# Side-chain replacements in a nanobody against a Priestia helix-turn-helix regulator

The target, a helix-turn-helix transcriptional regulator from Priestia: MMNKTKKLYSYKRNEKLIQARKGRELTQKQTAAIFGTSRQYICQIERGERRPGPEFAEKLAKFFAMSVQDLR

The starting nanobody: QVQLQESGGGLVQPGGSLRLSCAASGRTFRTIYMGWFRQAPGKGREFVASILGRNGRTDYTDSVKGRFTISRDNAKNTMYLQMNNLKPEDTATYYCARLELEDDDDDGPAELHWGQGTQVTVSS

Predicted starting complex, target first:
């Protein structure tokens, strides 16, 4: 039986990433096209549901002028 | 459909300068984004600089700020990367990229196009 503890630890939106994307006037779909990934993956990262792997986190950080710590 | 051709790469000493050009040919409908990326041997392709198509905002990765300047000439359908005070760590193949809308719907499909790359080598 799996314990479901996530309700008390709701995913935290990555507001820095969201504002960095919006400040460049890019949609999630357009951002995904730039990185060769899916819109759904960008959405999940922004919602805090997924953490990008180290390599992708570095690509996002350099593109959006963020630290890797802001993305992991 | 859209073809991108980089030029202006070469061998330069540390502290030197180069200017890269990226000429687009073929049909472009609406360019949302133009950018330069680079790839060193054994590493992934990384962002360098960009221009947003609508408002002209420029962005740079931290390691090139103050040394590199991206610009465009819309009449020639060409963008440029002026690289000053070059360092050995800038050695890479430089690629230009354009993100084009395929129709006039701002939320419609968009396709990223890449050039073939131009080599920049900074070495004494």
């Amino acid at each position: 039986m799996m314990n479901k503890t996530k309700k008390l630890y709701s995913y935290k939106r990555n507001e820095k990433l969201i504002q960095a994307r919006k400040g460049r006037e890019l949609t999630q779909k357009q951002t995904a096209a730039i990185f060769g990934t899916s819109r759904q993956y960008i959405c999940q990262i922004e919602r805090g549901e997924r953490r990008p792997g180290p390599e992708f986190a570095e690509k996002l950080a350099k593109f959006f002028a963020m630290s890797v710590q802001d993305l992991r | 459909q859209v073809q991108l051709q980089e030029s202006g790469g070469g061998l330069v000493q540390p502290g030197g300068s180069l200017r890269l050009s990226c000429a687009a040919s073929g049909r472009t409908f609406r360019t949302i984004y133009m950018g330069w990326f680079r790839q060193a041997p054994g590493k992934g392709r990384e962002f360098v600089a960009s221009i947003l198509g609508r408002n002209g905002r420029t962005d740079y990765t931290d390691s090139v700020k103050g040394r590199f300047t991206i610009s465009r000439d819309n009449a020639k359908n060409t963008m440029y990367l002026q690289m000053n005070n070059l360092k050995p760590e800038d050695t890479a193949t430089y690629y230009c990229a354009r993100l084009e809308l395929e129709d006039d719907d701002d939320d419609g499909p968009a396709e990223l196009h890449w050039g073939q790359g131009t080599q920049v080598t900074v070495s004494s």

The site ran from Gly23 to Ile34 of the target, covering a helix end, a short loop and part of the next helix, and also took in Lys62 and Phe63. Numbering is sequential along each chain, with no antibody scheme.

The nanobody's CDR2 loop met the polar stretch from Gly23 to Glu25. Its Tyr33, Phe47, Leu99 and Leu112 gathered around the target's hydrophobic Ile34 and Phe63, while its Glu46 and Asp59 formed salt bridges with the target's Lys62 and Arg24, respectively.

All structures and effects here come from a prediction model, and real binding may differ. Each mutant was built on and compared with the best design so far, called the current lead.

## Glutamine in place of Arg57

With glutamine in place of Arg57 in CDR2, the mutant was predicted to bind more weakly. The arginine had hydrogen-bonded to the backbone of the target's Gly23 and lain against its Arg24. Glutamine removed a clash of positive charges, but the mutant had no reliable pose. Arginine's reach may have been worth the repulsion.

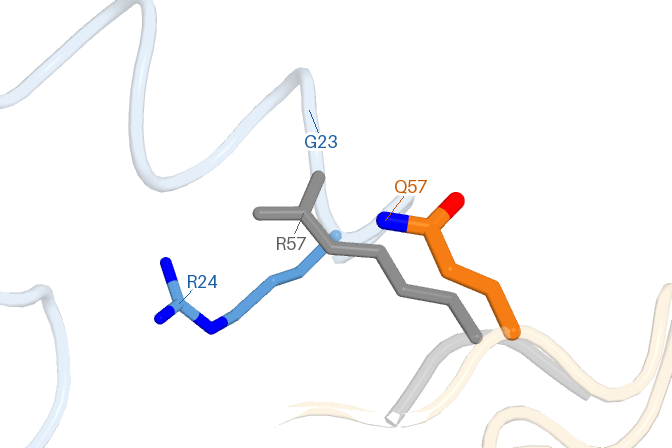
Glutamine in place of Arg57 near the target's Gly23 and Arg24, with the old side chain gray, the new one orange and target residues blue. Each close-up shows one of several predicted models, with close polar atoms joined by dashes; the description keeps to bonds found in a majority of the models.

## Glutamate and threonine in place of Asp106 and Asp107

Predicted affinity fell with glutamate in place of Asp106 and threonine in place of Asp107. These CDR3 aspartates had only grazed the target, the first at Gln30 and the second at Thr27 and Lys29. The mutant could not be placed with confidence, and such faint contacts did not explain why.

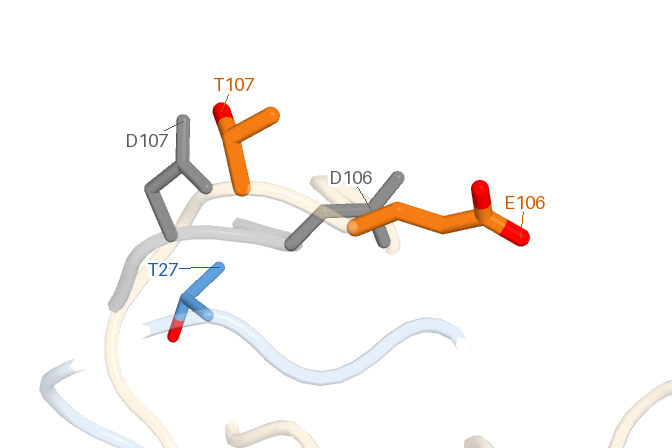
Glutamate and threonine in place of Asp106 and Asp107, beside the target's Thr27.

## Proline and threonine in place of Leu99 and Pro109

A mutant with proline in place of Leu99 and threonine in place of Pro109 ranked lower. In CDR3, Leu99 had rested against the target's Gln30 and Ile34, while Pro109 brushed its Lys29. No dependable pose emerged. Losing the leucine's hydrophobic surface could have been responsible, as could reshaping the loop by adding one proline and removing another.

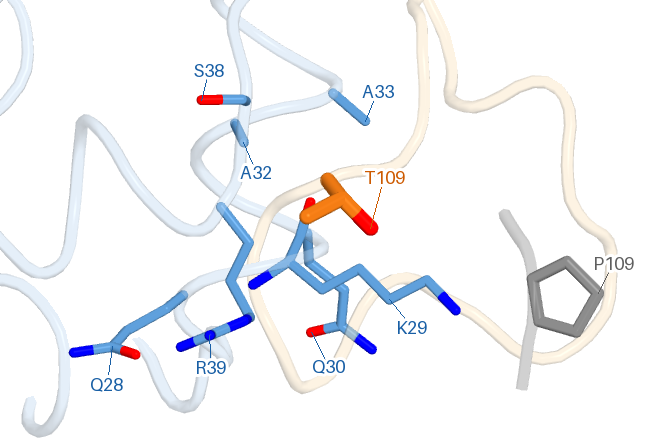
Threonine in place of Pro109, laid onto the earlier pose near the target's Lys29, Gln30 and Ala33.

## Asparagine and tyrosine in place of Leu101 and Leu112

Asparagine in place of Leu101, together with tyrosine in place of Leu112, reduced predicted binding. Within CDR3, Leu101 had lain at the fringe of the target's Gln30 and Leu112 against its Ile34. The mutant's position was uncertain. Tyrosine may have been too bulky beside Ile34, though the polar asparagine could also have mattered.

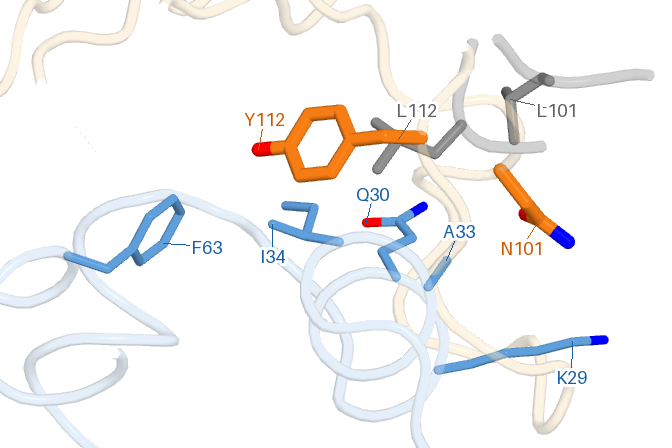
Asparagine and tyrosine in place of Leu101 and Leu112, laid onto the earlier pose near the target's Gln30, Ile34 and Phe63.

## Threonine and valine in place of Leu52 and Ala110

Predicted affinity rose with threonine in place of Leu52 and valine in place of Ala110. In CDR2, the leucine had simply leaned on the target's Arg24, whereas threonine, which carries a hydroxyl, hydrogen-bonded to that residue's backbone. In CDR3, the alanine had skimmed the target's Ala33, and the larger valine settled against its Lys29, whose long carbon chain can suit a hydrophobic partner.

The nanobody's Arg54 also traded its salt bridge with the target's Glu25 for a backbone hydrogen bond. Either replacement could have supplied the gain, and both were carried forward in the new lead.

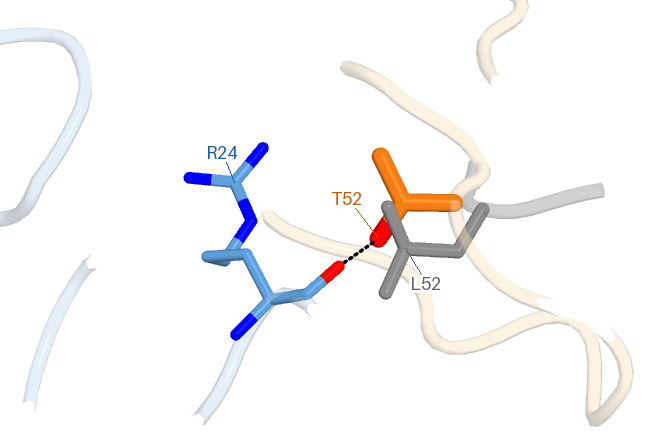
Threonine in place of Leu52, beside the target's Arg24.

## Lysine and serine in place of Tyr33 and Asp107

The mutant with lysine in place of Tyr33 and serine in place of Asp107 ranked far lower. The CDR1 tyrosine had covered the target's Ile34 and Phe63, but lysine hydrogen-bonded to the backbone of its Glu25 instead. Asp107, which in the current lead made a backbone hydrogen bond to the target's Lys29, gave way to a serine that merely brushed its Ser38 and Gln40.

The whole nanobody shifted. Its Phe37 and Phe47 moved against the target's Ile34, but the Glu46 salt bridge and Thr52 hydrogen bond were lost. A charge probably suited the hydrophobic patch poorly, although the serine's share was unknown.

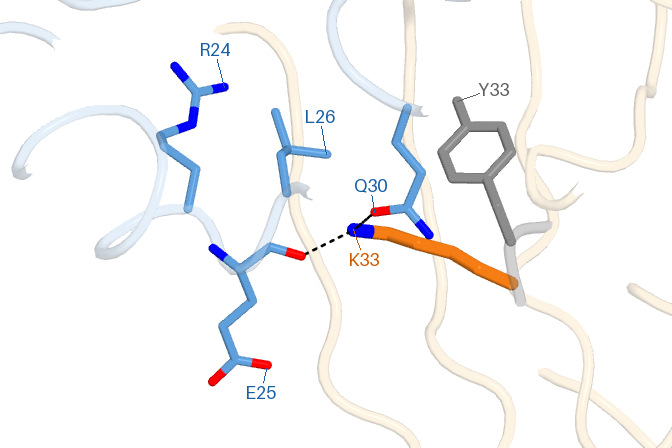
Lysine in place of Tyr33 near the target's Arg24, Glu25, Leu26 and Gln30, with the old binder laid onto the new pose.

## Tryptophan in place of Asp107

Tryptophan in place of Asp107 was predicted to be very harmful, and left no trustworthy pose. The aspartate had bonded to the target's Lys29 through its backbone, yet the side chain evidently mattered too. A small, negative residue may have supported the loop's shape or complemented the nearby lysine.

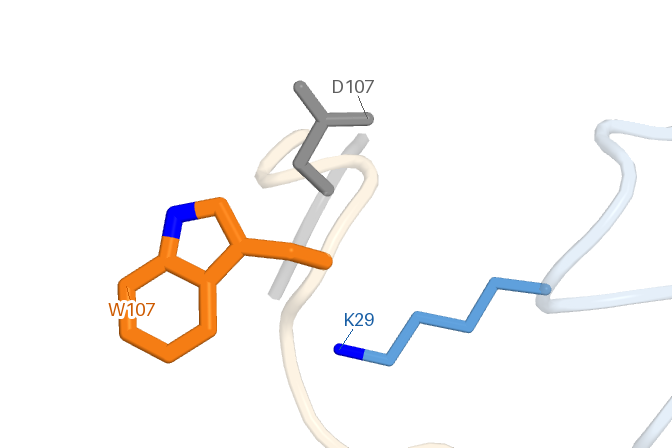
Tryptophan in place of Asp107, laid onto the earlier pose beside the target's Lys29.

## Leucine in place of Ile32

Predicted binding was sharply reduced by leucine in place of Ile32. This CDR1 isoleucine had sat against the target's Gln30, and without it the nanobody found no convincing position. The two residues are isomers, which pointed to shape: isoleucine branches at the beta carbon, next to the backbone, and leucine one carbon further out.

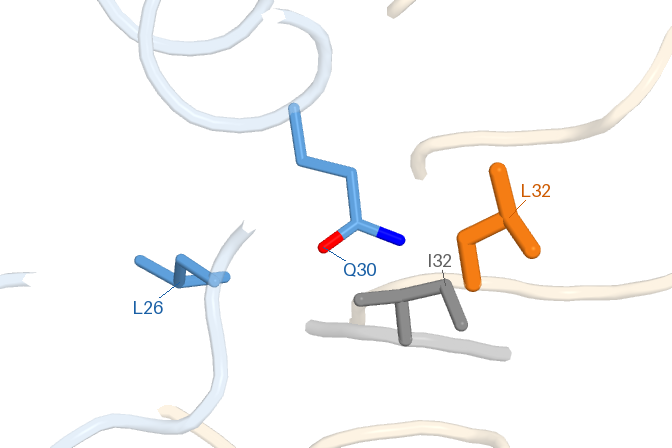
Leucine in place of Ile32, near the target's Leu26 and Gln30.

## Phenylalanine in place of Leu99

With phenylalanine in place of Leu99, predicted affinity fell steeply. The leucine had fitted against the target's Gln30 and Ile34, while the mutant lacked a reliable pose. Being hydrophobic was apparently not enough here, and a broad, rigid ring may not have fitted the leucine's space.

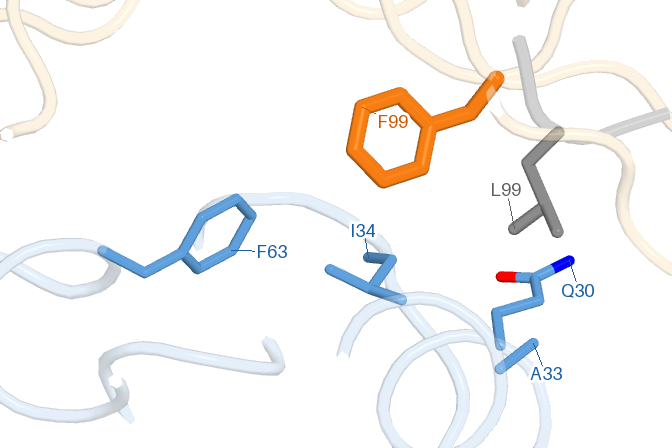
Phenylalanine in place of Leu99, near the target's Gln30, Ala33, Ile34 and Phe63.

## Valine in place of Ile32

Valine in place of Ile32 was predicted to be helpful. It touched the target's Leu26 and Gln30 only lightly, where isoleucine had pressed on Gln30. Elsewhere, the nanobody's Arg57 came to rest against the target's Arg24, and its Asp106 gained a backbone hydrogen bond to Gln30.

Valine keeps the beta branch that leucine lacks and is a carbon smaller, which may have let neighboring loops seat better. This mutant became the current lead.

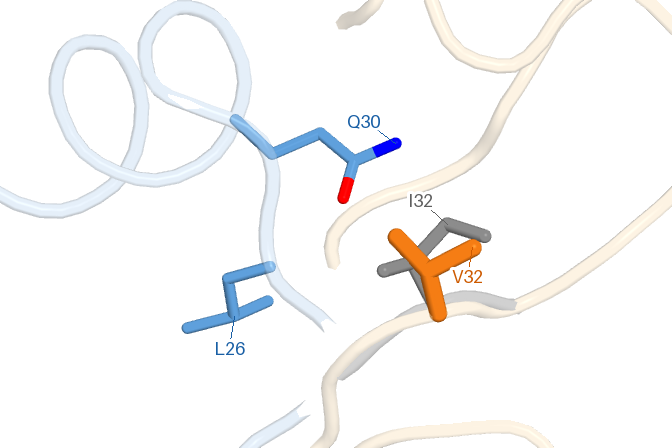
Valine in place of Ile32, near the target's Leu26 and Gln30.

## Leucine and threonine in place of Asp106 and Pro109

Leucine in place of Asp106 and threonine in place of Pro109 gave a mutant predicted to bind much more weakly. Asp106 had provided the backbone hydrogen bond to the target's Gln30, and Pro109 had just reached its Lys29. The mutant's pose was unresolved. Either replacement may have disturbed the CDR3 conformation that presented its backbone to the target.

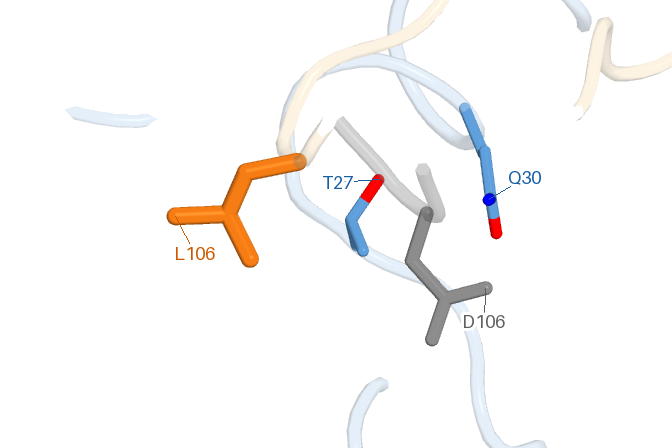
Leucine in place of Asp106, laid onto the earlier pose near the target's Thr27 and Gln30.

## Glycine and leucine in place of Leu101 and Gly108

Glycine in place of Leu101, paired with leucine in place of Gly108, ranked far below the current lead. Position 101 lost its light touch on the target's Gln30, while position 108 kept its backbone hydrogen bond to Lys29.

The nanobody's Asp106 switched its backbone bond from the target's Gln30 to Lys29, and over in CDR2, Thr52 and Arg54 lost their hydrogen bonds. Moving a flexible glycine within CDR3 may have altered how the entire nanobody sat.

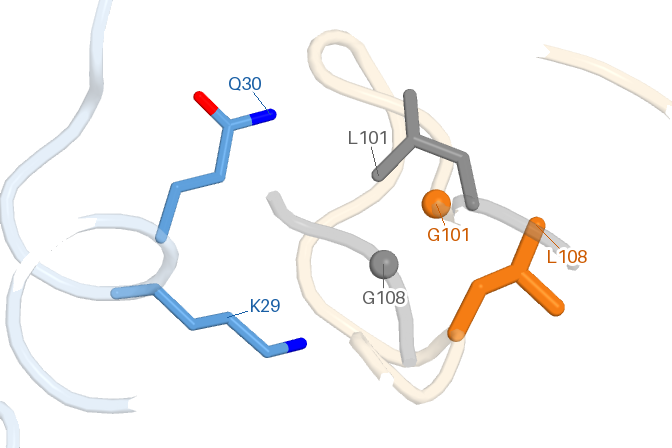
Glycine and leucine in place of Leu101 and Gly108, near the target's Lys29 and Gln30.

## Alanine and tryptophan in place of Gly108 and Val110

Predicted affinity dropped a long way with alanine in place of Gly108 and tryptophan in place of Val110. The glycine's backbone had bonded to the target's Lys29, and in the current lead the valine lay lightly along its Lys29, Gln30 and Ala33. No credible pose remained. Alanine could have restricted the turn, or tryptophan could have crowded the helix.

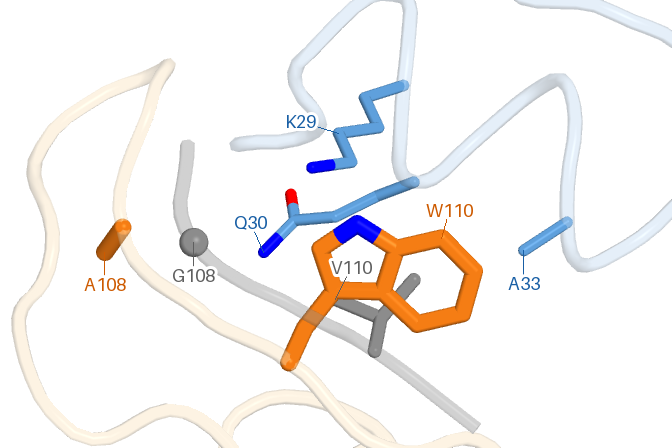
Alanine and tryptophan in place of Gly108 and Val110, near the target's Lys29, Gln30 and Ala33.

## Isoleucine in place of Thr31

With isoleucine in place of Thr31 in CDR1, the mutant ranked much lower. Neither residue kept any lasting contact with the target, so the contacts offered no explanation.

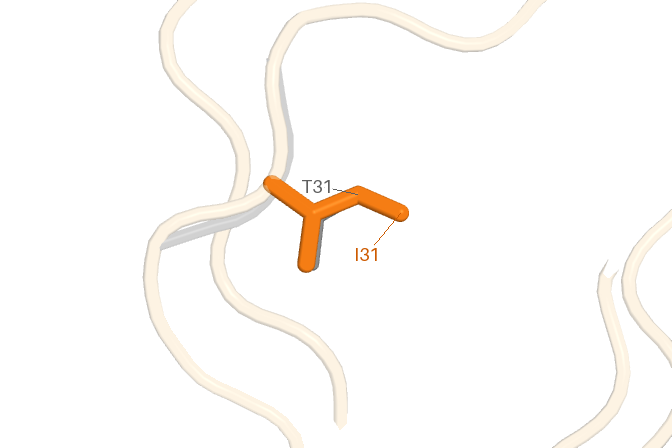
Isoleucine in place of Thr31, with no target residue close enough to be drawn.

## Isoleucine and phenylalanine in place of Thr31 and Tyr33

Predicted binding was greatly improved by isoleucine in place of Thr31 combined with phenylalanine in place of Tyr33. Position 31 still stayed clear of the target, and phenylalanine covered the target's Ile34 and Phe63 as tyrosine had. The gain came even though the nanobody's Asn55 lost its hydrogen bond to the target's Glu25, and Arg57 no longer leaned on Gly23.

Only the hydroxyl at position 33 separated this mutant from the previous one, so removing it made the difference, at least alongside Ile31. A polar group may have been costly to bury against that hydrophobic patch. Phenylalanine was not tested alone, and both replacements entered the current lead.

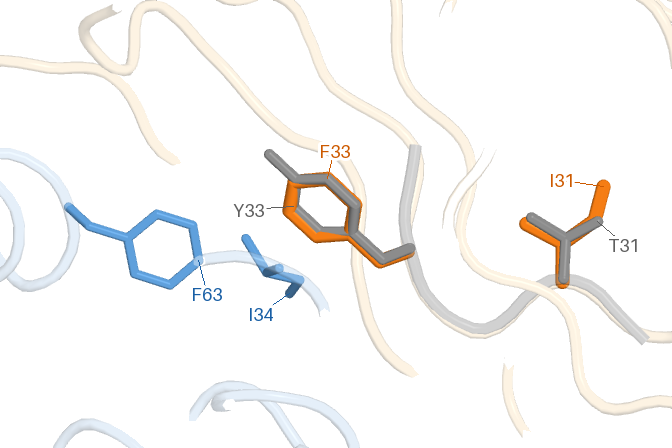
Isoleucine and phenylalanine in place of Thr31 and Tyr33, with the target's Ile34 and Phe63.

## Tyrosine and valine in place of Phe33 and Leu112

Tyrosine in place of Phe33, with valine in place of Leu112, was predicted to be strongly harmful. The ring still met the target's Ile34 and Phe63, but the shorter valine lay against its Ala33 instead of Ile34, and the nanobody's Val32 lost the close contact it had by then made with Gln30. The result fitted a penalty for the hydroxyl, though poorer coverage of Ile34 could also account for it.

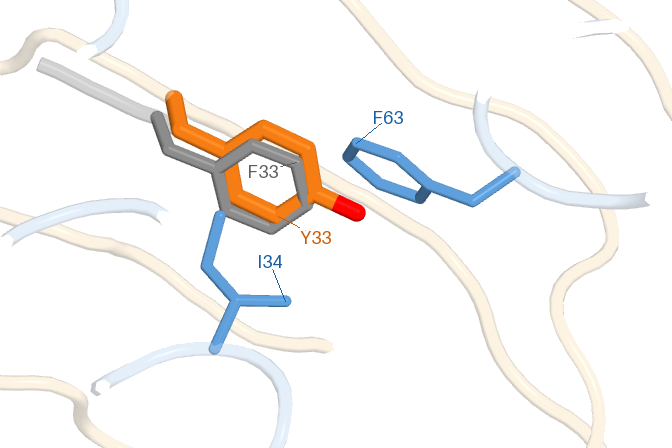
Tyrosine in place of Phe33, beside the target's Ile34 and Phe63.

## Alanine and lysine in place of Gly53 and Arg54

Alanine in place of Gly53 and lysine in place of Arg54 left predicted binding essentially unchanged. In CDR2, position 53 lost its faint contact with the target's Arg24 and Glu25, and lysine only grazed Glu25, where arginine had made a backbone hydrogen bond. The nanobody's Asn55 regained its bond to Glu25, perhaps compensating. The current lead was retained.

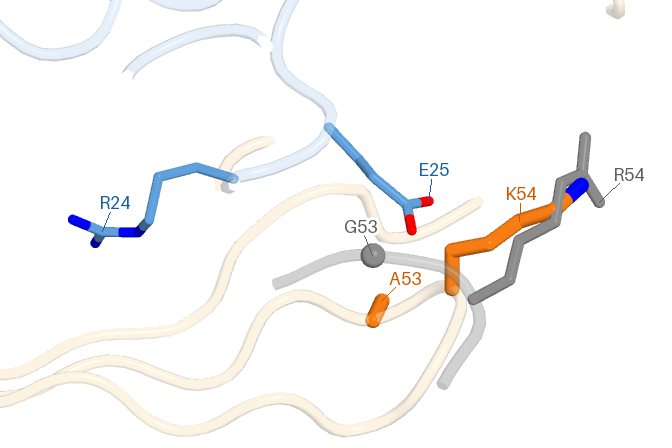
Alanine and lysine in place of Gly53 and Arg54, near the target's Arg24 and Glu25.

## What this target wants from a binder

The best design carried Ile31, Val32, Phe33, Thr52 and Val110. It ranked far above the starting nanobody, and its interface was predicted with confidence.

Its sequence: QVQLQESGGGLVQPGGSLRLSCAASGRTFRIVFMGWFRQAPGKGREFVASITGRNGRTDYTDSVKGRFTISRDNAKNTMYLQMNNLKPEDTATYYCARLELEDDDDDGPVELHWGQGTQVTVSS

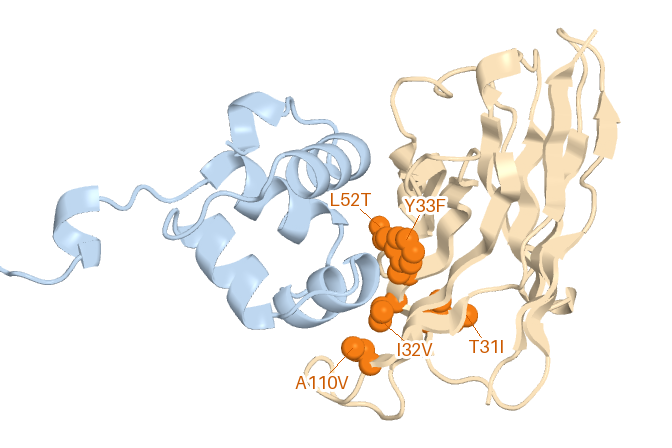
The whole final complex, with the target pale blue, the nanobody pale orange and side chains that differ from the start as orange spheres.

The predictions favored a closely fitted hydrophobic cover for the target's Ile34 and Phe63, made of the nanobody's Phe33, Phe47, Leu99 and Leu112. Position 33 did best with a ring lacking a hydroxyl, at least alongside Ile31, and position 32 with a small, beta-branched residue beside the target's Gln30.

Around that core, the favored design was polar. Its Glu46 and Asp59 paired with the target's Lys62 and Arg24, Thr52 and the long Arg57 bonded to the target's backbone at Arg24 and Gly23, and the backbone of Arg54 bonded to Glu25. In CDR3, Asp106, Asp107 and Gly108 made backbone hydrogen bonds to the target's Gln30 and Lys29, with the compact Val110 against Lys29.

The predictions argued against leucine at nanobody position 32, glutamine at 57, phenylalanine at 99, tryptophan at 107, and isoleucine at 31 while tyrosine remained at 33. With less certainty, because the replacements came in pairs, they also disfavored a charge at 33, resizing Leu112, and altering the CDR3 stretch from Asp106 to Pro109.